The target is the ribosome maturation factor RimM from an unclassified member of the Caldilineaceae.

Target sequence: MAPPCPDDHFVVGRVEKPHGIKGEVGIRVITDNHRRFAPRQILHSNLGRSPLTVLSTRRHKQALLVQFVEVRDRTAAESLRGAWLSVPEADVPEPEPGTWWIHDIVGSSVTTDTGLHLGVVTDVAATGANDVWEVRPDPDLGLSQPILLPAIREVVTEVDIPGRSVIVHLLPGLLPK

Starting binder: PEFFFADPANWTKEERAARYHQPVRIKEEVSRPFKDPEALQAYGRLLRERRRAADRAEEEDDQ

Computed backbone of the complex, before any changes:
């Protein structure tokens, strides 16, 4: 499937539907950085008019309603239905120390602190507490189920993004039976 | 926060792919860390079931 934005962009939200007759659209926000929807911010869309300049926003129930300078009536807003909204990576500061972009973590090789190669990270799942990293096990391990690693310092001890590698300390029972 | 963001458990396949552009953190201090092996395995089964259900729905739409 085609990605919702260029490789050098971050997705910030998705347009659900038009709201009203003056061009507002309801947005599902996919970033925790709400400044991305502040007035005068420039957003890119994979559908319809792009780029888009935020004019104003307001809360409406559980949605964010956004008016764009370039989108002033319902017909123009309808062209954005289902669009992915993104910003260039160049406009995003580096992650804070101790954080990484998920796309850098997925695909990284995983080795234990004793040198055992476990496999490759295939997904990161959020929970209410800490994330869980899913690892496709190396075939040599003879495991048929993914390895699930809690993303806490006790377990994930090193992350090397240039090297695409992660070192972990296995707690008892983390390898599936 | 939660009012602007749909529950991730119900994200579509496309929305799940988009989250690759999100930051992740390794937690230093967690008062109740999610690390119990039996709980992790149960969670893994749930994730696989959700993925299979989403895949079946997508296949039906292609017919």
């Amino acid at each position: 499937m085609a990605p919702p934005c260029p490789d050098d962009h971050f997705v910030v939200g998705r347009v659900e539907k038009p709201h009203g007759i003056k061009g507002e659209v309801g947005i599902r926000v996919i970033t925790d950085n709400h400044r991305r929807f502040a007035p005068r911010q420039i957003l890119h869309s994979n559908l319809g008019r792009s780029p888009l300049t935020v004019l104003s926003t307001r809360r409406h129930k559980q949605a964010l309603l956004v008016q764009f300078v370039e989108v002033r009536d319902r017909t123009a807003a309808e062209s954005l239905r289902g669009a992915w909204l993104s910003v260039p990576e160049a406009d995003v500061p580096e992650p804070e120390p101790g954080t990484w972009w998920i796309h850098d973590i997925v695909g990284s090789s995983v080795t234990t602190d004793t040198g055992l190669h476990l496999g490759v990270v295939t997904d990161v799942a959020a929970t209410g507490a800490n994330d869980v990293w899913e690892v496709r096990p190396d075939p040599d391990l003879g495991l048929s189920q993914p390895i699930l690693l809690p993303a806490i310092r006790e377990v994930v001890t090193e992350v090397d993004i240039p090297g695409r590698s992660v070192i972990v300390h296995l707690l008892p029972g983390l390898l599936p039976k | 926060p939660e009012f602007f963001f749909a529950d991730p458990a119900n994200w579509t396949k496309e929305e799940r792919a988009a989250r690759y552009h999100q930051p992740v953190r390794i937690k230093e201090e967690v008062s109740r860390p999610f690390k119990d092996p039996e709980a992790l395995q149960a969670y893994g089964r749930l994730l696989r079931e959700r993925r299979r259900a989403a895949d079946r729905a997508e296949e039906e739409d292609d017919q």

Everything here, structures and better-or-worse calls alike, is computed: the calls come from how the predicted interfaces scored, and nothing was measured.

The first design combined p.Ala6Ile, p.Gln22His and p.Leu40Tyr. In the starting binder, Ala6 sat in the N-terminal loop and only grazed the target's Arg28. Gln22, in the loop after helix 1, packed against Ile30 and paired backbone to backbone with Ile102. Leu40, in helix 2, lay on Val132 and Pro150. Against the target, the triple form was predicted to perform worse than the starting binder, which therefore stayed the best design so far. The model gave no dependable placement for the complex, so there are no new contacts to read. All three side chains grew or changed shape, and the result can't be pinned on any one of them.

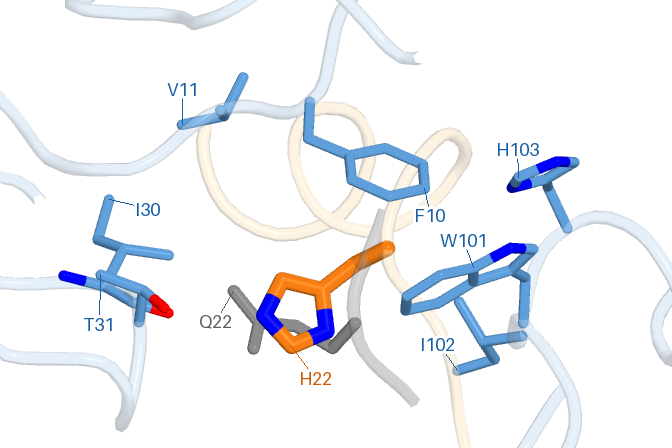
Close-up of p.Gln22His laid onto the earlier design's pose, with the old side chain gray, the new one orange and target residues including Ile30, Trp101 and Ile102 blue. Only one of the repeated predictions is pictured each time, with dashes for its possible hydrogen bonds; a bond that most other predictions lack is treated as absent in the text.

Next came a single substitution, p.Ile26Val. Ile26, in the loop after the binder's short strand, packed on the target's Trp100, Trp133, Ile152, Arg153 and Val156. The binder with p.Ile26Val was predicted to bind the target more avidly than the best design so far, so Val26 was carried forward. It kept all five of those contacts, added Ala151, and gained a backbone pairing with Gly98. The slightly smaller nonpolar side chain probably still suited this greasy patch while letting the loop settle closer.

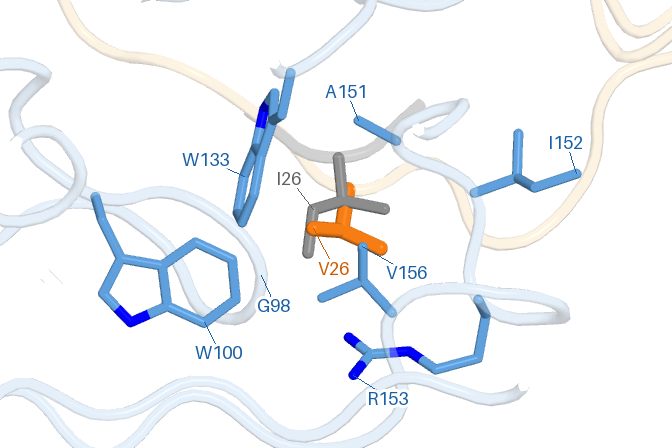
Close-up of p.Ile26Val, with the target's Gly98, Trp100, Trp133, Ala151, Ile152, Arg153 and Val156.

The following design paired p.Ala18Tyr with p.Gly44Trp. Ala18, in helix 1, packed on the target's Pro4, Val11 and Trp84, while Gly44, in helix 2, just brushed Leu148. Together, p.Ala18Tyr and p.Gly44Trp were predicted to weaken binding to the target by a large margin, and neither was kept. Again the model found no reliable pose. Both substitutions put a bulky aromatic ring where a tiny residue had been, so crowding is a fair guess, though the pair doesn't show which site mattered more.

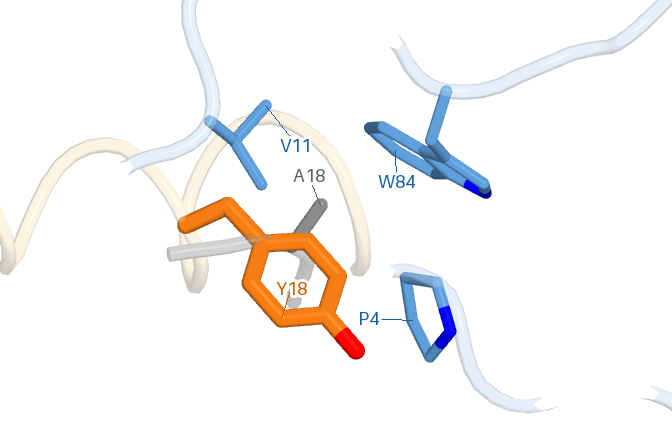
Close-up of p.Ala18Tyr, with the target's Pro4, Val11 and Trp84.

Then p.Arg19Ala and p.Arg25Gln were tried together. Arg19, in helix 1, formed a salt bridge with the target's Glu89, and its side chain hydrogen-bonded to the backbone of the target's Asp7. Arg25, in the strand, had a salt bridge with Glu96. Against the target, this form was predicted to perform far worse than the best design so far, so both arginines stayed. No trustworthy pose came out. Each substitution removed a positive charge facing an acidic residue, which likely hurt, but their shares can't be separated.

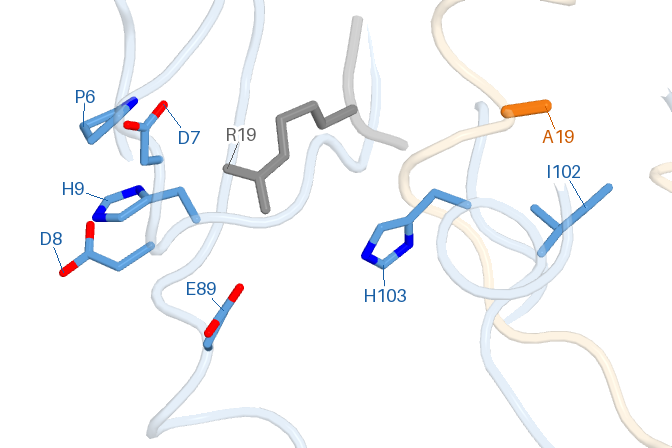
Close-up of p.Arg19Ala laid onto the earlier design's pose, with target residues including Asp7, Glu89 and Ile102.

Another design joined p.Arg16Ala and p.Leu40Ile. Arg16, in helix 1, made a salt bridge with the target's Asp123; Leu40 packed on Val132, Leu148 and Pro150. The binder with both substitutions was predicted to bind the target far less avidly than the best design so far, and neither was adopted. The complex had no dependable placement. Losing the charge opposite Asp123 is a plausible cause, whereas leucine to isoleucine is a small change whose effect remains unclear.

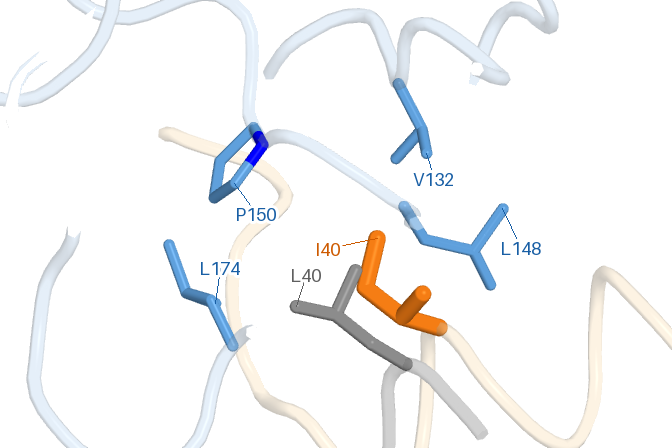
Close-up of p.Leu40Ile laid onto the earlier design's pose, with the target's Val132, Leu148, Pro150 and Leu174.

The next pair was p.Val24Thr and p.Arg51Trp. Val24, in the strand, paired backbone to backbone with the target's Trp100 and packed on Ile102, Ile105 and Val124. Arg51, in helix 2, held salt bridges with Asp123 and Glu134. Together, p.Val24Thr and p.Arg51Trp were predicted to strengthen binding to the target, and both were carried forward. Thr24 kept the Trp100 pairing and added hydrogen bonds to Asp131 and Trp133; Trp51 gave up its salt bridges and packed on Ala125. Threonine's hydroxyl probably helped, but the whole pose shifted, so the credit can't be divided.

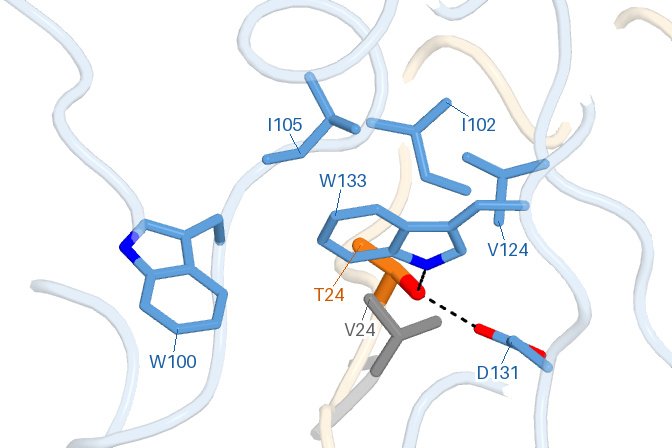
Close-up of p.Val24Thr, with the target's Trp100, Ile102, Ile105, Val124, Asp131 and Trp133.

Three substitutions followed: p.Lys27Pro, p.Leu47Ile and p.Arg48Leu. Lys27, in the loop after the strand, made backbone pairings with the target's Ala151 and Arg153. In helix 2, Leu47 packed on Thr127, and Arg48 formed a salt bridge with Glu134 while also touching Pro146. Against the target, the triple form was predicted to perform better than the best design so far, and all three were kept. Pro27 retained only the Arg153 pairing, Ile47 merely skimmed Ala125 and Ala126, and Leu48 packed on Ala125 and Glu134. Those contacts don't explain the gain. Proline may have helped by stiffening the loop, but that is a guess.

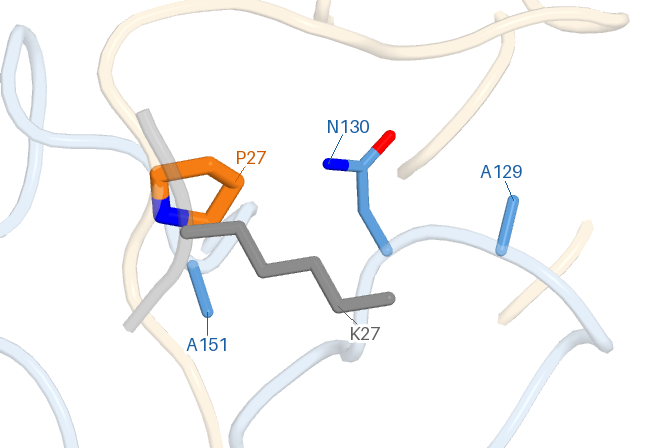
Close-up of p.Lys27Pro, with the target's Ala129, Asn130 and Ala151.

After that came p.Glu15Tyr with p.Arg45Ile. Glu15, in helix 1, had a salt bridge with the target's Arg28, and Arg45, in helix 2, packed on Leu148. The binder with this pair was predicted to bind the target far less avidly than the best design so far, so both reverted. Tyr15 packed on Arg14 and Trp84 and hydrogen-bonded to Arg14, while Ile45 stayed against Leu148. The likeliest reason is the loss of a negative charge beside the target's arginines, though Arg45 changed too.

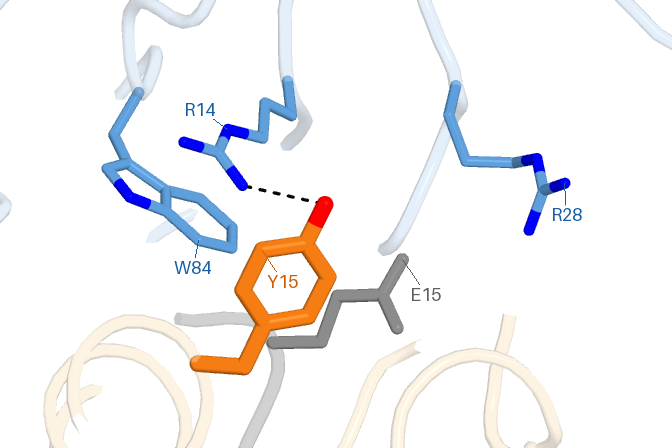
Close-up of p.Glu15Tyr, with the target's Arg14, Arg28 and Trp84.

Position 26 came up again in p.Val26Ile, alongside p.Glu28Asp. Val26 had the contacts described earlier, and Glu28, in the same loop, packed on the target's Arg153. Together, p.Val26Ile and p.Glu28Asp were predicted to leave binding to the target about unchanged, and the best design so far kept Val26 and Glu28. Ile26 held its main nonpolar contacts but lost the Gly98 pairing and Ala151. Asp28 reached Arg153 only marginally, as might be expected of a shorter side chain.

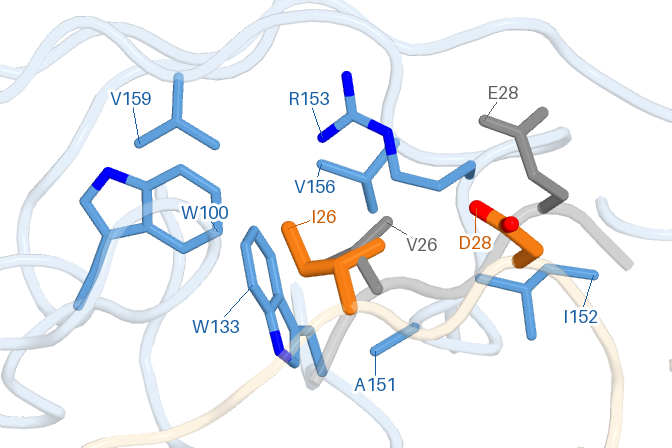
Close-up of p.Val26Ile and p.Glu28Asp, with target residues including Trp100, Trp133, Ile152, Arg153 and Val156.

The next design carried p.Pro8Ser and p.Tyr20Arg. Pro8, in the N-terminal loop, packed on the target's Ala126 and Thr127. Tyr20, in helix 1, packed on Ile102 and Val106, paired through its backbone with His103, and hydrogen-bonded to Asp123 and the backbone of Thr122. Against the target, this form was predicted to perform better than the best design so far, and both substitutions were carried forward. Ser8 gained a backbone pairing with Ala126 plus a side-chain hydrogen bond to that residue's backbone. Arg20 kept His103 and Val106 and formed a salt bridge with Asp123. Ser8's new hydrogen bonds are a likely contributor, though neither substitution was tested alone.

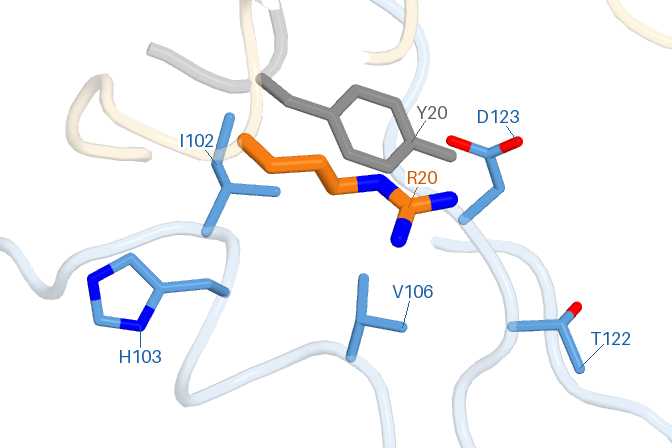
Close-up of p.Tyr20Arg, with the target's Ile102, His103, Val106, Thr122 and Asp123.

Two phenylalanines were then replaced, as p.Phe4Ser and p.Phe34Ser. Phe4, near the N-terminus, made slight contact with the target's Arg59; Phe34, in the loop before helix 2, packed on Thr127 and Ala129. The binder with both serines was predicted to bind the target less avidly than the best design so far, so the phenylalanines stayed. Ser4 packed on Gly128, but Ser34 had no lasting contact. Losing the large nonpolar ring at position 34 probably mattered.

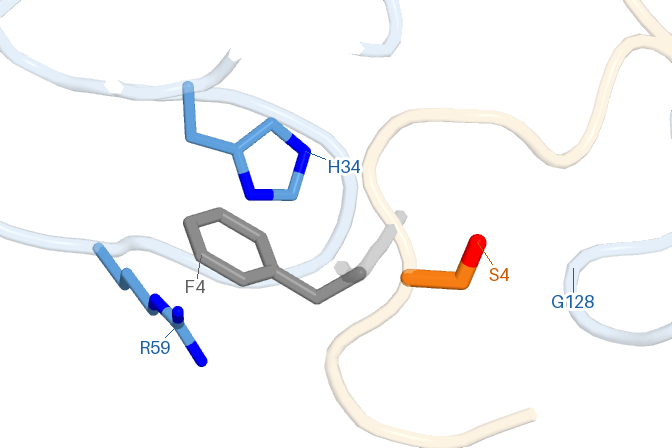
Close-up of p.Phe4Ser, with the target's His34, Arg59 and Gly128.

A triple design brought p.Ala18Asp, p.Glu28Asn and p.Arg52Gln. Ala18 now packed on the target's Val11 and Ile30, Glu28 on Arg153, and Arg52, in helix 2, formed salt bridges with Asp123 and Glu134. Together, the three were predicted to weaken binding to the target greatly, and none was kept. No reliable pose emerged. A charge placed beside nonpolar Val11 and Ile30, or one removed opposite two acids, could account for it; the design can't say which.

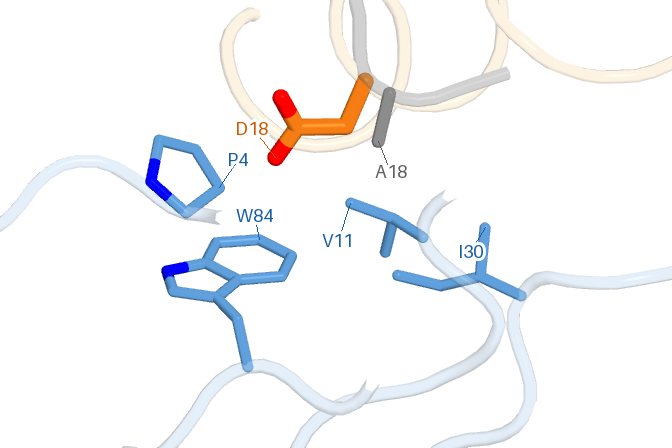
Close-up of p.Ala18Asp, with the target's Pro4, Val11, Ile30 and Trp84.

Next were p.Phe4Gln and p.Arg20Ser. Phe4 still only touched Arg59 lightly, while Arg20 had its His103 pairing, Val106 contact and Asp123 salt bridge. Against the target, this form was predicted to perform about on a par with the best design so far, which was left as it was. Gln4 grazed Gly128 and Ala129, and Ser20 kept only the backbone pairing. The Asp123 salt bridge from position 20 therefore looks dispensable, unless Gln4 compensated.

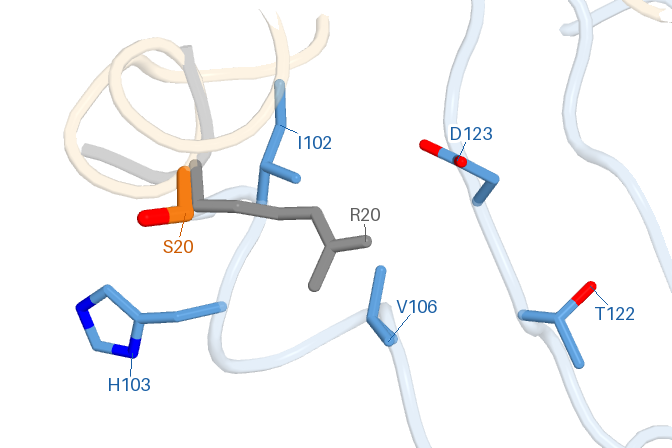
Close-up of p.Arg20Ser, with the target's Ile102, His103, Val106, Thr122 and Asp123.

Then p.Phe4Trp was combined with p.Val26Ala. Phe4 had its faint Arg59 contact, and Val26 its full set around Trp100, Trp133 and Ile152. The binder with both was predicted to bind the target about as avidly as the best design so far, so nothing changed hands. Trp4 packed on Arg59 and Leu64, while Ala26 was left with light touches on Gly98 and Thr99. The larger ring at 4 may have offset the smaller side chain at 26.

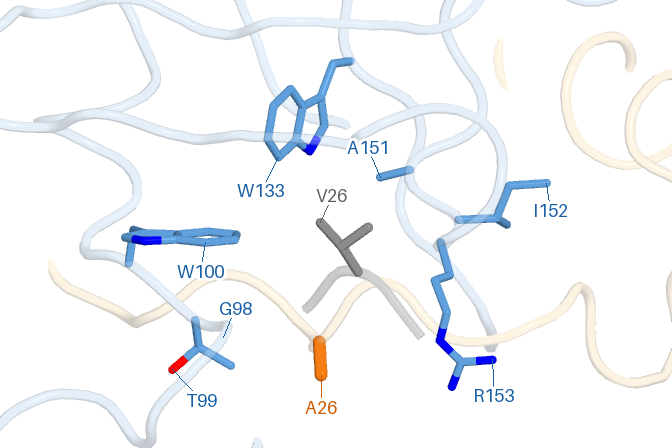
Close-up of p.Val26Ala, with target residues including Gly98, Trp100, Trp133, Ile152 and Arg153.

The next design held p.Phe34Met and p.Leu40Pro. Phe34 packed on Thr127 and Ala129, and Leu40 on Thr127, Asn130, Val132 and Pro150. Together, these were predicted to weaken binding to the target severely, and both were dropped. Met34 made no steady contact, and Pro40 only skimmed Val132. Proline tends to disrupt a helix, which is the probable culprit, although Phe34 was lost as well.

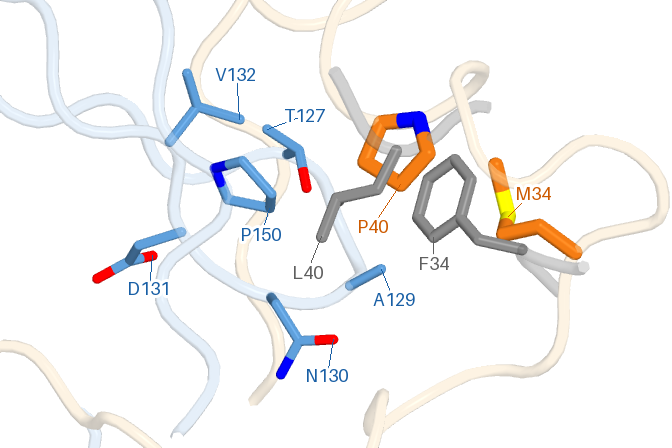
Close-up of p.Leu40Pro and p.Phe34Met, with the target's Thr127, Ala129, Asn130, Asp131, Val132 and Pro150.

Then came p.Asp7Glu and p.Arg32Tyr. The binder's Asp7 packed on Thr127, and Arg32, in the loop before helix 2, hardly reached Ala129. Against the target, this form was predicted to perform worse than the best design so far, and neither was kept. Glu7 lost Thr127 and just grazed Gln62, Tyr32 made the same faint contact as before, and Ser8 lost its backbone pairing with Ala126. The longer acid at position 7 may have disturbed that loop.

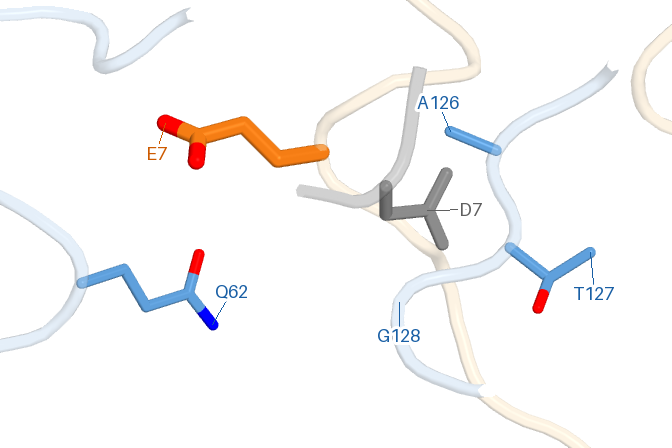
Close-up of p.Asp7Glu, with the target's Gln62, Ala126, Thr127 and Gly128.

The overall best was therefore the design with p.Pro8Ser and p.Tyr20Arg added to p.Ile26Val, p.Val24Thr, p.Arg51Trp, p.Lys27Pro, p.Leu47Ile and p.Arg48Leu. It was predicted to bind far better than the starting binder.

Best design: PEFFFADSANWTKEERAARRHQPTRVPEEVSRPFKDPEALQAYGRLILERWRAADRAEEEDDQ

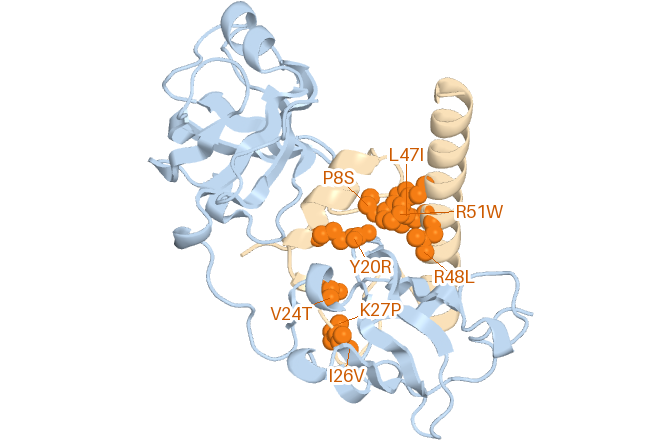
The whole final complex, with the target pale blue, the binder pale orange and the side chains that differ from the start as orange spheres.

So what does this target want from a binder? The predictions favor a strand residue like Thr24, which pairs with Trp100 and offers a hydroxyl to Asp131 and Trp133, followed by a modest nonpolar residue at 26, against Trp100, Trp133 and Ile152. Valine beat isoleucine there when tested alone; later isoleucine and alanine versions came out about even, but each had a partner substitution.

On helix 1, they favor a small residue at 18, beside Val11 and Ile30, and a negative charge at 15, facing Arg14 and Arg28. Positive charges at 16, 19 and 25, and at 52 on helix 2, look worth keeping near the target's acids, though each was only ever removed in company. A salt bridge isn't sacred everywhere: Arg51 and Arg48 gave way to Trp and Leu in designs that improved.

Keep Leu40 over Val132 and Pro150, since tyrosine, isoleucine and proline all appeared in losing combinations, and keep Phe34 on Thr127 and Ala129. In the N-terminal loop, Ser8 with Asp7 looks favorable, while position 4 seems tolerant, as does 20. Above all, the predictions advise against bulk or charge at 18, proline within helix 2, and stripping charges that face opposite ones on the target.